The target is an OmpR/PhoB-type domain-containing protein from an unclassified Pseudomonas.

Target sequence: MDKTTHLNHIENPLTTYFFKRKNRTLTNKNQCVKISLTKTEFKILELFIIEHRRFITNQELIKHLEKDSENYKGLCMCFSRFQKKFEKYSHGEKLFRAVRNRGYYLIQNIEPLIETIENQLNL

Starting nanobody, numbered sequentially along the chain: QVQLVESGGGSVQAGGSLRLSCAASGYTILLHSMAWFRQAPGKGDERVAVIYIFFERTNYADSVKGRFTISQDNAKNTVYLQMNSLKPEDTALYYCASKKYTIGSGRYDNWGQGTQVTVSS

Predicted structure:
Amino acid sequence: MDKTTHLNHIENPLTTYFFKRKNRTLTNKNQCVKISLTKTEFKILELFIIEHRRFITNQELIKHLEKDSENYKGLCMCFSRFQKKFEKYSHGEKLFRAVRNRGYYLIQNIEPLIETIENQLNL
Amino acid sequence: QVQLVESGGGSVQAGGSLRLSCAASGYTILLHSMAWFRQAPGKGDERVAVIYIFFERTNYADSVKGRFTISQDNAKNTVYLQMNSLKPEDTALYYCASKKYTIGSGRYDNWGQGTQVTVSS
Repeated sequence: MDKTTHLNHIENPLTTYFFKRKNRTLTNKNQCVKISLTKTEFKILELFIIEHRRFITNQELIKHLEKDSENYKGLCMCFSRFQKKFEKYSHGEKLFRAVRNRGYYLIQNIEPLIETIENQLNL
Repeated sequence: QVQLVESGGGSVQAGGSLRLSCAASGYTILLHSMAWFRQAPGKGDERVAVIYIFFERTNYADSVKGRFTISQDNAKNTVYLQMNSLKPEDTALYYCASKKYTIGSGRYDNWGQGTQVTVSS
């Protein structure tokens, strides 16, 4: 069993969050949680969603953010700030788990949402 | 009743152009990534283009970059592949596929039957 497969099975999603492109937000179904995303936070989640993976390496993230992989040192701080923002608005839920020196594991279930489908889902 | 139906294939001389269509029914393409694959005789499948409609991003195989363009018409629930400067090497069965944005699962869950493209020298 490779490490990627093992990491993708460690944690079950606790809540489904809906990822809206129009105003760059995360919302949860049937609750009033609304979290505004920076451009960087949006691109981070975009990569997890496009790759269909819960674990993404530091190198992949840095490349997707279009940073110099040899000189960029802001990834940990960016994830820490994103995690703290998420915890604040979600009343203590975790969005990511850091895998030391390797990358990040996305805990929650994130699904894209558009306005017409939002109305059908009562969100 | 989920279905993908390709059209627009045919025969064309090298240097010519064709436009393929992939019409989806039974679901909306807005929450899927849509891709064009091709299978040439005696070769494996190649993903030539993908469109991530929600993210407004595209990606292309190196073999077709600059010649092929993937696009969509959301009102018609249809994805297109514009193929320009066609080469005999582009001869293949072209088919479309879609997959939902499901984290932890990367399989295409809907496939079309394909449309033949033949490029003669």

All structures and binding changes described here are computational predictions, and none has been measured in the laboratory.

## Mutant 1: CDR1 and CDR3

The combination of p.Leu30Gly, p.Leu31Ile, p.Lys100Leu and p.Ile103Val is predicted to be deleterious. In the parent sequence, here the starting nanobody, Leu30 rests against target Ile114, while Leu31 and Lys100 only graze the target. Binder Ile103 fills a largely hydrophobic site formed by target Ile49, Arg53, Arg54, Leu106 and Ile110. Shortening residues 30 and 103 may cost packing, but the mutant has no reliable pose to show this. The parent is retained.

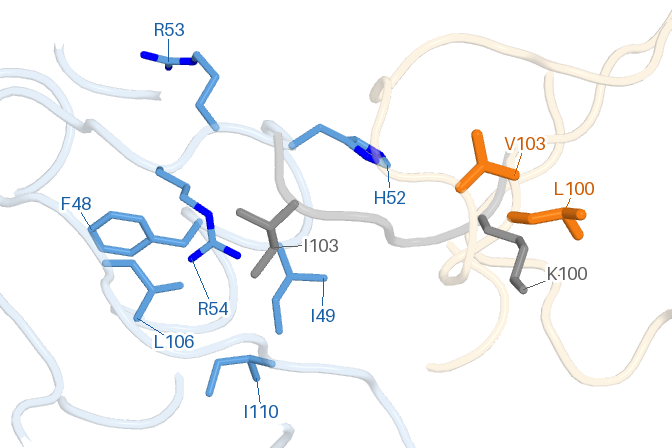
Mutations p.Ile103Val and p.Lys100Leu, overlaid on the parent pose near target Ile49, His52 and Leu106, with old side chains gray, new ones orange and target residues blue. Each close-up shows one of several predicted models, with close polar atoms joined by dashes; a bond that most other predictions lack is treated as absent in the text.

## Mutant 2: positions 55 and 104

With p.Phe55Trp and p.Gly104Ser, computed binding goes down. Parent Phe55 in CDR2 sits among target Phe19, Phe42, Glu46, Ile49 and Ile50, and Gly104 in CDR3 forms a backbone-to-backbone hydrogen bond with target His52. The larger indole may fit poorly, or serine may restrict the loop. The mutant is not placed with confidence, and neither mutation is kept.

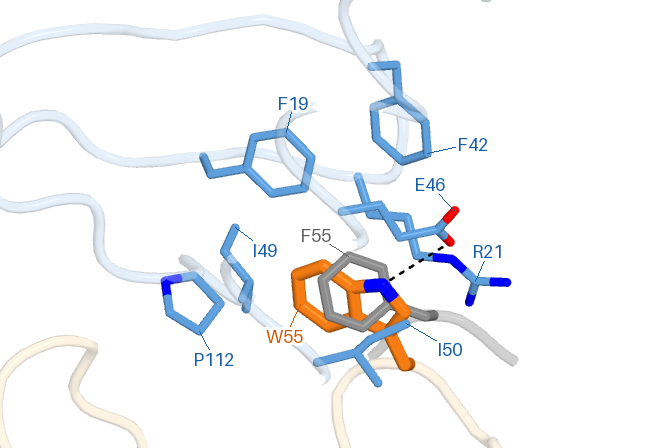
Mutation p.Phe55Trp among target Phe19, Phe42, Ile49 and Ile50.

## Mutant 3: positions 54 and 103

The mutant carrying p.Phe54Lys and p.Ile103Leu scores below the parent sequence in predicted binding, and is dropped. Binder Phe54 lies against target Phe19, Lys20, Arg21 and the Pro112 to Ile114 segment, and its backbone hydrogen-bonds to Arg21. Lysine replaces this ring with a positive charge beside basic residues, while leucine alters the branching at 103. Either could be responsible, and the resulting pose is uncertain.

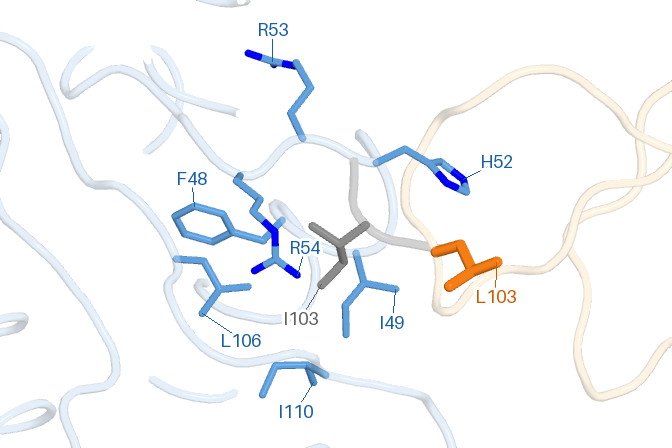
Mutation p.Ile103Leu, overlaid on the parent pose near target Ile49, Leu106 and Ile110.

## Mutant 4: position 57

On its own, p.Arg57Leu is predicted to be beneficial. Arg57 in CDR2 both packs against target Glu46, on a helix, and forms a salt bridge with it. Leucine keeps the packing and gives up the charge pair, so the contacts do not explain the gain. This mutant becomes the parent sequence.

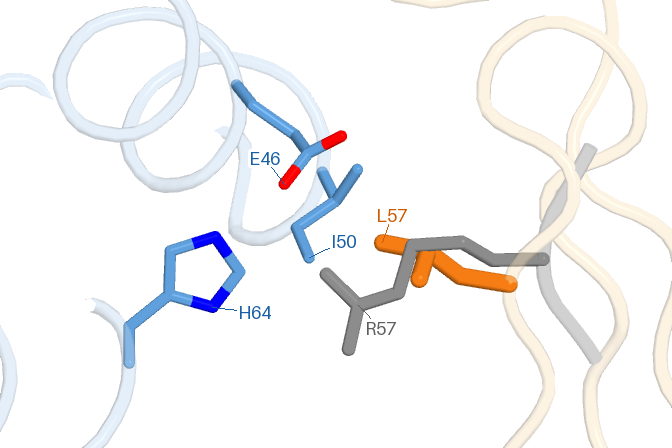
Mutation p.Arg57Leu near target Glu46, Ile50 and His64.

## Mutant 5: positions 55 and 106

Introducing p.Phe55Leu and p.Gly106Ser sends computed binding sharply down, and the parent stands. Leucine is hydrophobic but offers less surface than the binder's Phe55 ring to target Phe19 and Phe42. Binder Gly106 only brushes target His52, although it may help shape CDR3. No dependable pose emerges, and the two effects cannot be separated.

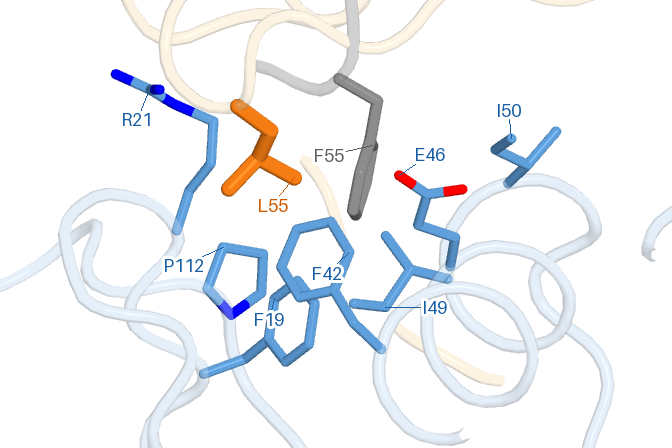
Mutation p.Phe55Leu among target Phe19, Phe42, Ile49 and Ile50.

## Mutant 6: positions 57 and 101

Together, p.Leu57Arg and p.Tyr101Phe are predicted to be deleterious, and the binding mode becomes uncertain. In the parent, Leu57 contacts target Glu46, and Tyr101 in CDR3 lies against target Ile49 and Pro112. Returning to arginine undoes the previous gain, so the decline need not reflect the loss of the tyrosine hydroxyl. The parent keeps Leu57 and Tyr101.

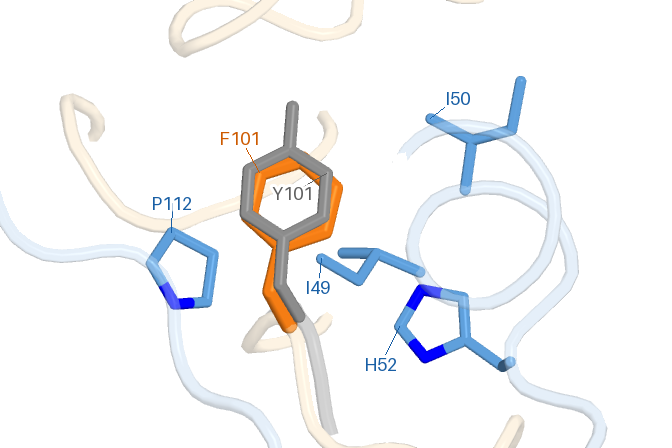
Mutation p.Tyr101Phe beside target Ile49, His52 and Pro112.

## Mutant 7: CDR2 and CDR3

A mutant combining p.Phe55Tyr, p.Leu57Ile, p.Thr102Gly and p.Ile103Tyr scores far below the parent in predicted binding. It brings hydroxyl groups into the mostly nonpolar sites held by binder Phe55 and Ile103, with much more bulk at 103. It also changes the side chain facing target Glu46 and may loosen the loop at binder Thr102, whose backbone bonds to target His52. Without a trustworthy pose the cause is unresolved, and all four are discarded.

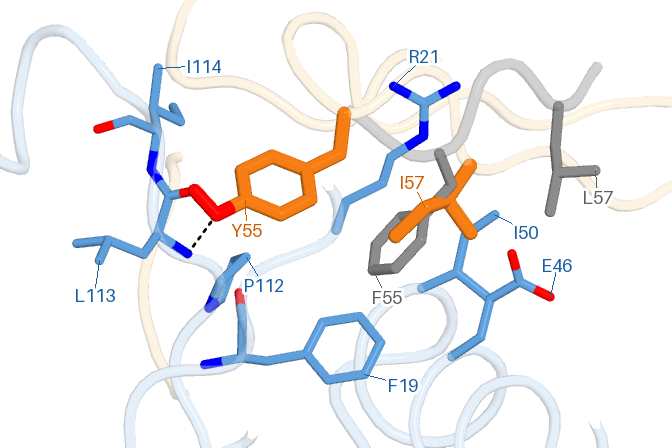
Mutations p.Phe55Tyr and p.Leu57Ile near target Phe19, Arg21, Glu46 and Ile50.

## Mutant 8: positions 101 and 104

The pair p.Tyr101Ser and p.Gly104Ile is predicted to be strongly deleterious and is not adopted. Serine is too small to replace the ring that covers target Ile49 and Pro112. Isoleucine adds a branched side chain where the binder's backbone approaches target His52. Both are plausible liabilities, though the complex is too poorly defined to distinguish them.

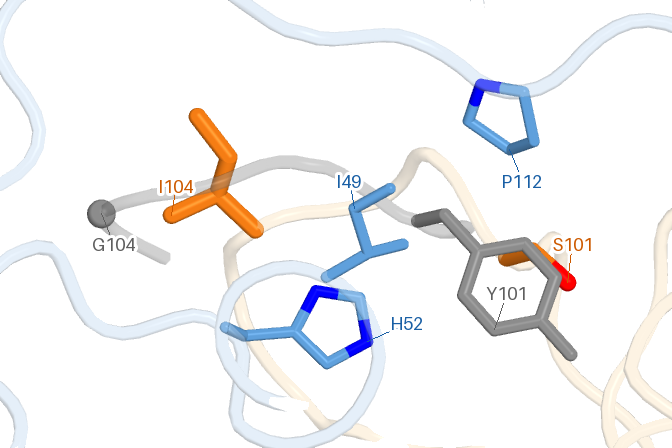
Mutations p.Tyr101Ser and p.Gly104Ile near target Ile49, His52 and Pro112.

## Mutant 9: positions 53, 57, 99 and 109

Computed binding goes up with p.Ile53Thr, p.Leu57Arg, p.Lys99Leu and p.Asp109Thr. Binder Arg57 regains its salt bridge to target Glu46, Leu99 packs against target His52 as the lysine did, and binder Phe54 picks up a contact with target Lys20. Binder residues 53 and 109 make no stable contact before or after, so any effect they have is probably indirect. No single mutation can be credited, and all four enter the parent sequence.

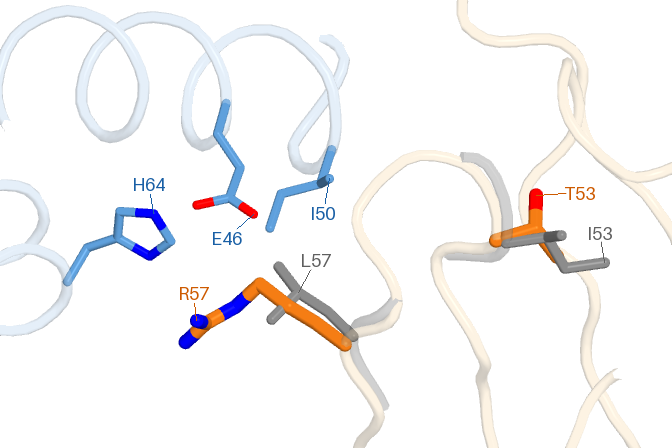
Mutations p.Leu57Arg and p.Ile53Thr, with target Glu46, Ile50 and His64.

## Mutant 10: positions 33 and 54

Adding p.Ser33Thr and p.Phe54Tyr is predicted to be beneficial. In CDR1, Ser33 only skims target His52, whereas Thr33 hydrogen-bonds to it. Binder Tyr54 preserves most of the phenylalanine's packing and hydrogen-bonds to the target backbone at Phe19, Arg21 and Leu113. This suggests that the site suits a ring with a polar tip, although the two mutations are not tested separately. Elsewhere, binder Ile103 gains contact with target Phe48, and binder Ser105 loses a backbone hydrogen bond to His52. Both mutations are carried forward.

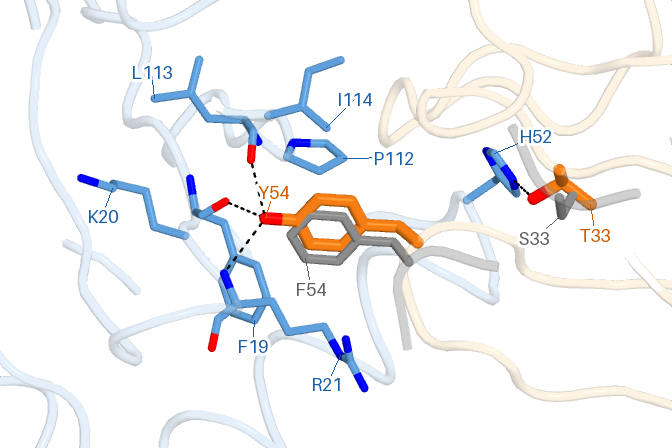
Mutations p.Phe54Tyr and p.Ser33Thr with target Phe19, Arg21, His52 and Leu113.

## Mutant 11: position 52

The single mutation p.Tyr52Gly lowers computed binding substantially. In the parent, Tyr52 in CDR2 packs against target Ile50. Glycine removes that side chain and makes the backbone more flexible, and either effect could explain why the mutant no longer docks convincingly. Tyr52 stays in the parent sequence.

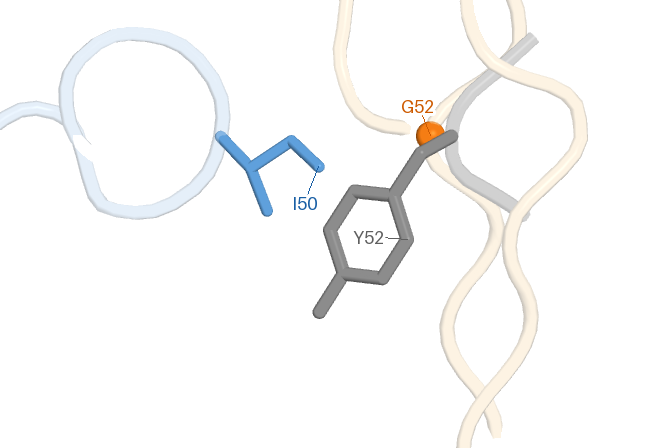
Mutation p.Tyr52Gly beside target Ile50.

## Mutant 12: positions 33, 99, 102 and 103

With p.Thr33Asn, p.Leu99Ile, p.Thr102Leu and p.Ile103Gln, predicted binding falls far below that of the parent. Binder Asn33 and Ile99 still engage target His52, but CDR3 rearranges. The polar Gln103 leaves the hydrophobic site and only grazes His52, while binder Leu102 moves in against target Phe48, Ile49, Leu106 and Ile110 and forms a backbone hydrogen bond with Ile49. Binder Tyr54 loses target Ile114, and binder Ser105 loses a backbone-to-backbone bond with His52. The site appears to prefer an aliphatic occupant, but the shifted loop may supply one at a cost. The parent is unchanged.

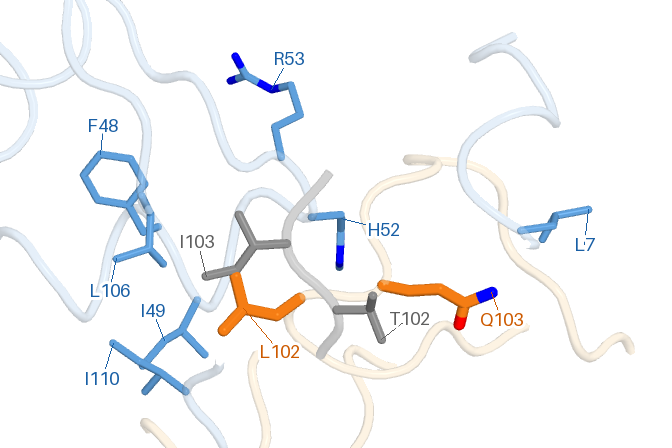
Mutations p.Ile103Gln and p.Thr102Leu near target Phe48, Ile49, His52 and Leu106, with the parent overlaid on the new pose.

## Mutant 13: positions 30 and 101

Combining p.Leu30Gln and p.Tyr101Trp is predicted to be markedly deleterious. Glutamine puts a polar amide where binder Leu30 meets target Ile114, and tryptophan enlarges the ring that lies on target Ile49 and Pro112. Poorer hydrophobic matching or crowding may be involved, but the pose is unreliable. Neither mutation is kept.

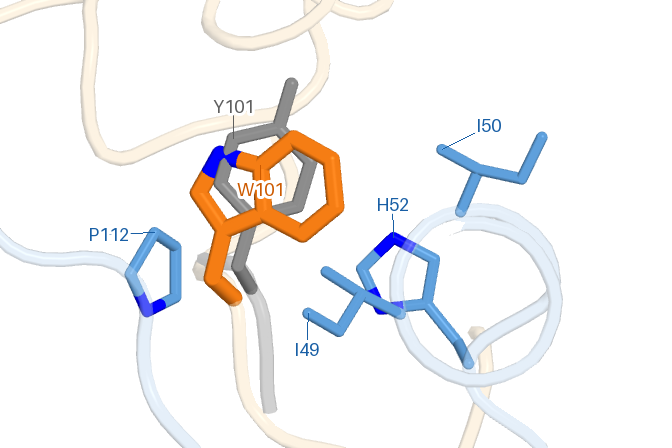
Mutation p.Tyr101Trp, overlaid on the parent pose near target Ile49, Ile50 and Pro112.

## Mutant 14: positions 52 and 56

The mutant with p.Tyr52Gln and p.Glu56Gly scores above the parent in predicted binding. Binder Gln52 packs against target Ile50 as tyrosine did, so this contact does not require a ring. Binder Gly56 gives up the salt bridge to target Arg21, and binder Arg57 now lies near the like charge of target Lys43. These contacts do not account for the gain, though glycine might ease the CDR2 turn. Both mutations join the parent sequence.

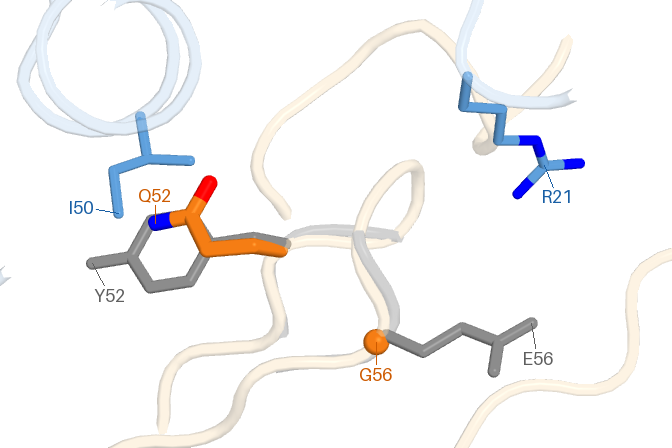
Mutations p.Tyr52Gln and p.Glu56Gly with target Arg21 and Ile50.

## Mutant 15: positions 55 and 103

Computed binding drops steeply with p.Phe55Met and p.Ile103Tyr, and the mutant is set aside. Methionine trades the rigid ring beside target Phe19 and Phe42 for a flexible chain. Tyrosine may be too large for the site around target Phe48, Ile49, Leu106 and Ile110. No well-defined complex is obtained to show which matters more.

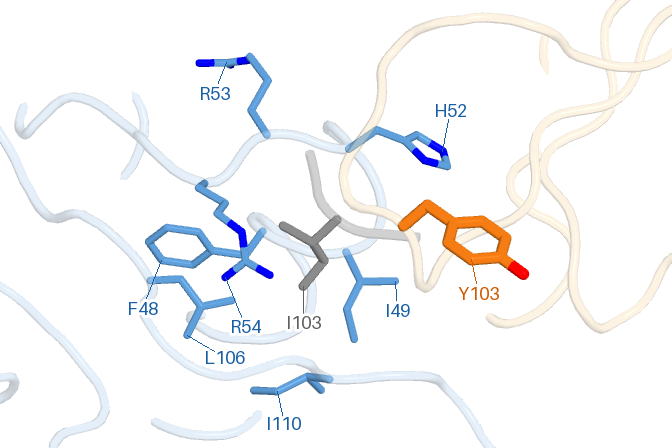
Mutation p.Ile103Tyr, overlaid on the parent pose near target Phe48, Ile49, Leu106 and Ile110.

## Mutant 16: position 57

Applied to the current parent, p.Arg57Leu is predicted to be strongly deleterious. Leucine removes the like-charge approach to target Lys43 but also the salt bridge to target Glu46, and confidence in the pose is lost. The same mutation raises computed binding in mutant 4, so its effect depends on the surrounding sequence. One possibility is that this salt bridge matters more once binder Glu56 no longer pairs with target Arg21. Arg57 is retained.

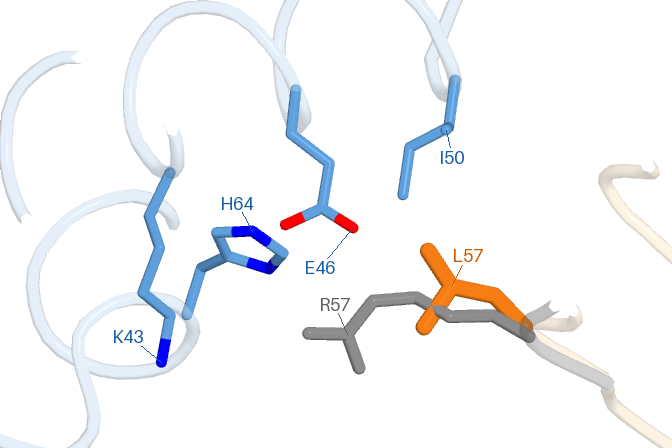
Mutation p.Arg57Leu, overlaid on the parent pose near target Lys43 and Glu46.

## Mutant 17: positions 52 and 54

The mutations p.Gln52Tyr and p.Tyr54Trp bring computed binding far down, leaving no credible pose. Tyrosine at binder position 52 packs against target Ile50 in earlier parents, which casts some suspicion on Trp54. The indole is bulkier than Tyr54 and lacks its hydroxyl for bonding to the target backbone. However, the reversion at 52 may also contribute, and neither mutation is adopted.

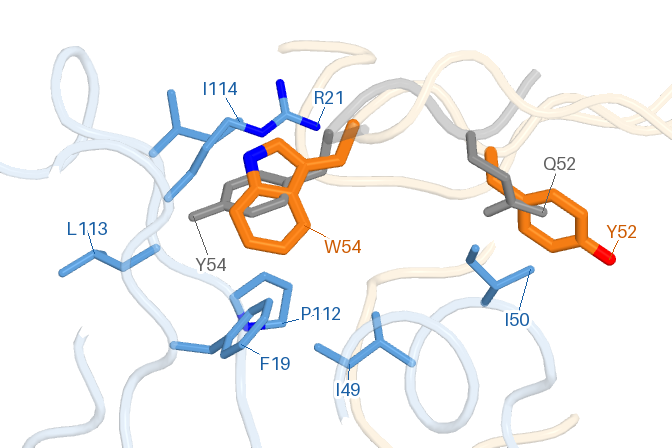
Mutations p.Tyr54Trp and p.Gln52Tyr near target Phe19, Arg21, Ile50 and Leu113.

## Final design and target preferences

The best design overall is mutant 14, which has a confidently modelled interface and scores far above the starting nanobody in predicted binding. It carries p.Ser33Thr, p.Tyr52Gln, p.Ile53Thr, p.Phe54Tyr, p.Glu56Gly, p.Lys99Leu and p.Asp109Thr.

Final sequence: QVQLVESGGGSVQAGGSLRLSCAASGYTILLHTMAWFRQAPGKGDERVAVIQTYFGRTNYADSVKGRFTISQDNAKNTVYLQMNSLKPEDTALYYCASLKYTIGSGRYTNWGQGTQVTVSS

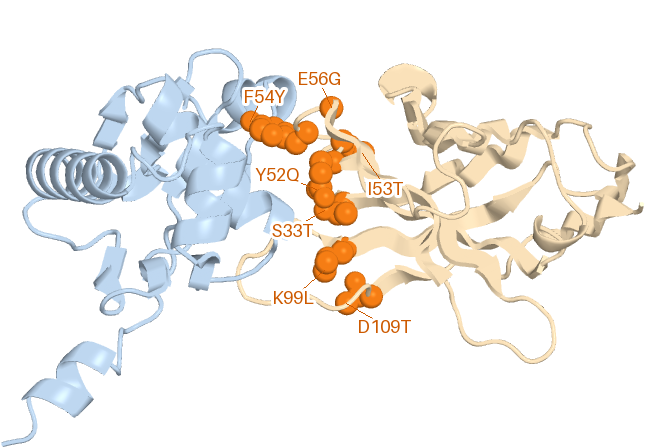
The final complex, with the target pale blue, the binder pale orange and side chains that differ from the start shown as orange spheres.

The predictions favor a binder that covers the target's hydrophobic patches with closely fitted side chains. In CDR2, this means phenylalanine at 55 against target Phe19, Phe42, Ile49 and Ile50, and tyrosine at 54, which both packs and hydrogen-bonds to the target backbone. In CDR3, it means isoleucine at 103 against target Phe48, Ile49, Leu106 and Ile110, and tyrosine at 101 over target Ile49 and Pro112. Binder Leu30 and Leu31 cover target Ile114.

Target His52 is the main polar anchor, engaging binder Thr33 and the backbones of binder Lys100 and Gly104, with Leu99 packed alongside. Binder position 52 appears to need a side chain that reaches target Ile50, either glutamine or tyrosine. Arginine at binder position 57, paired with target Glu46, is favored in the final background, whereas the salt bridge to target Arg21 appears dispensable.

The predictions argue against glycine at binder position 52 and, in the final background, leucine at 57. They also discourage lysine or tryptophan at 54 and replacing Leu30, Phe55, Tyr101, Ile103 or Gly104, although that evidence comes only from mutants with several mutations.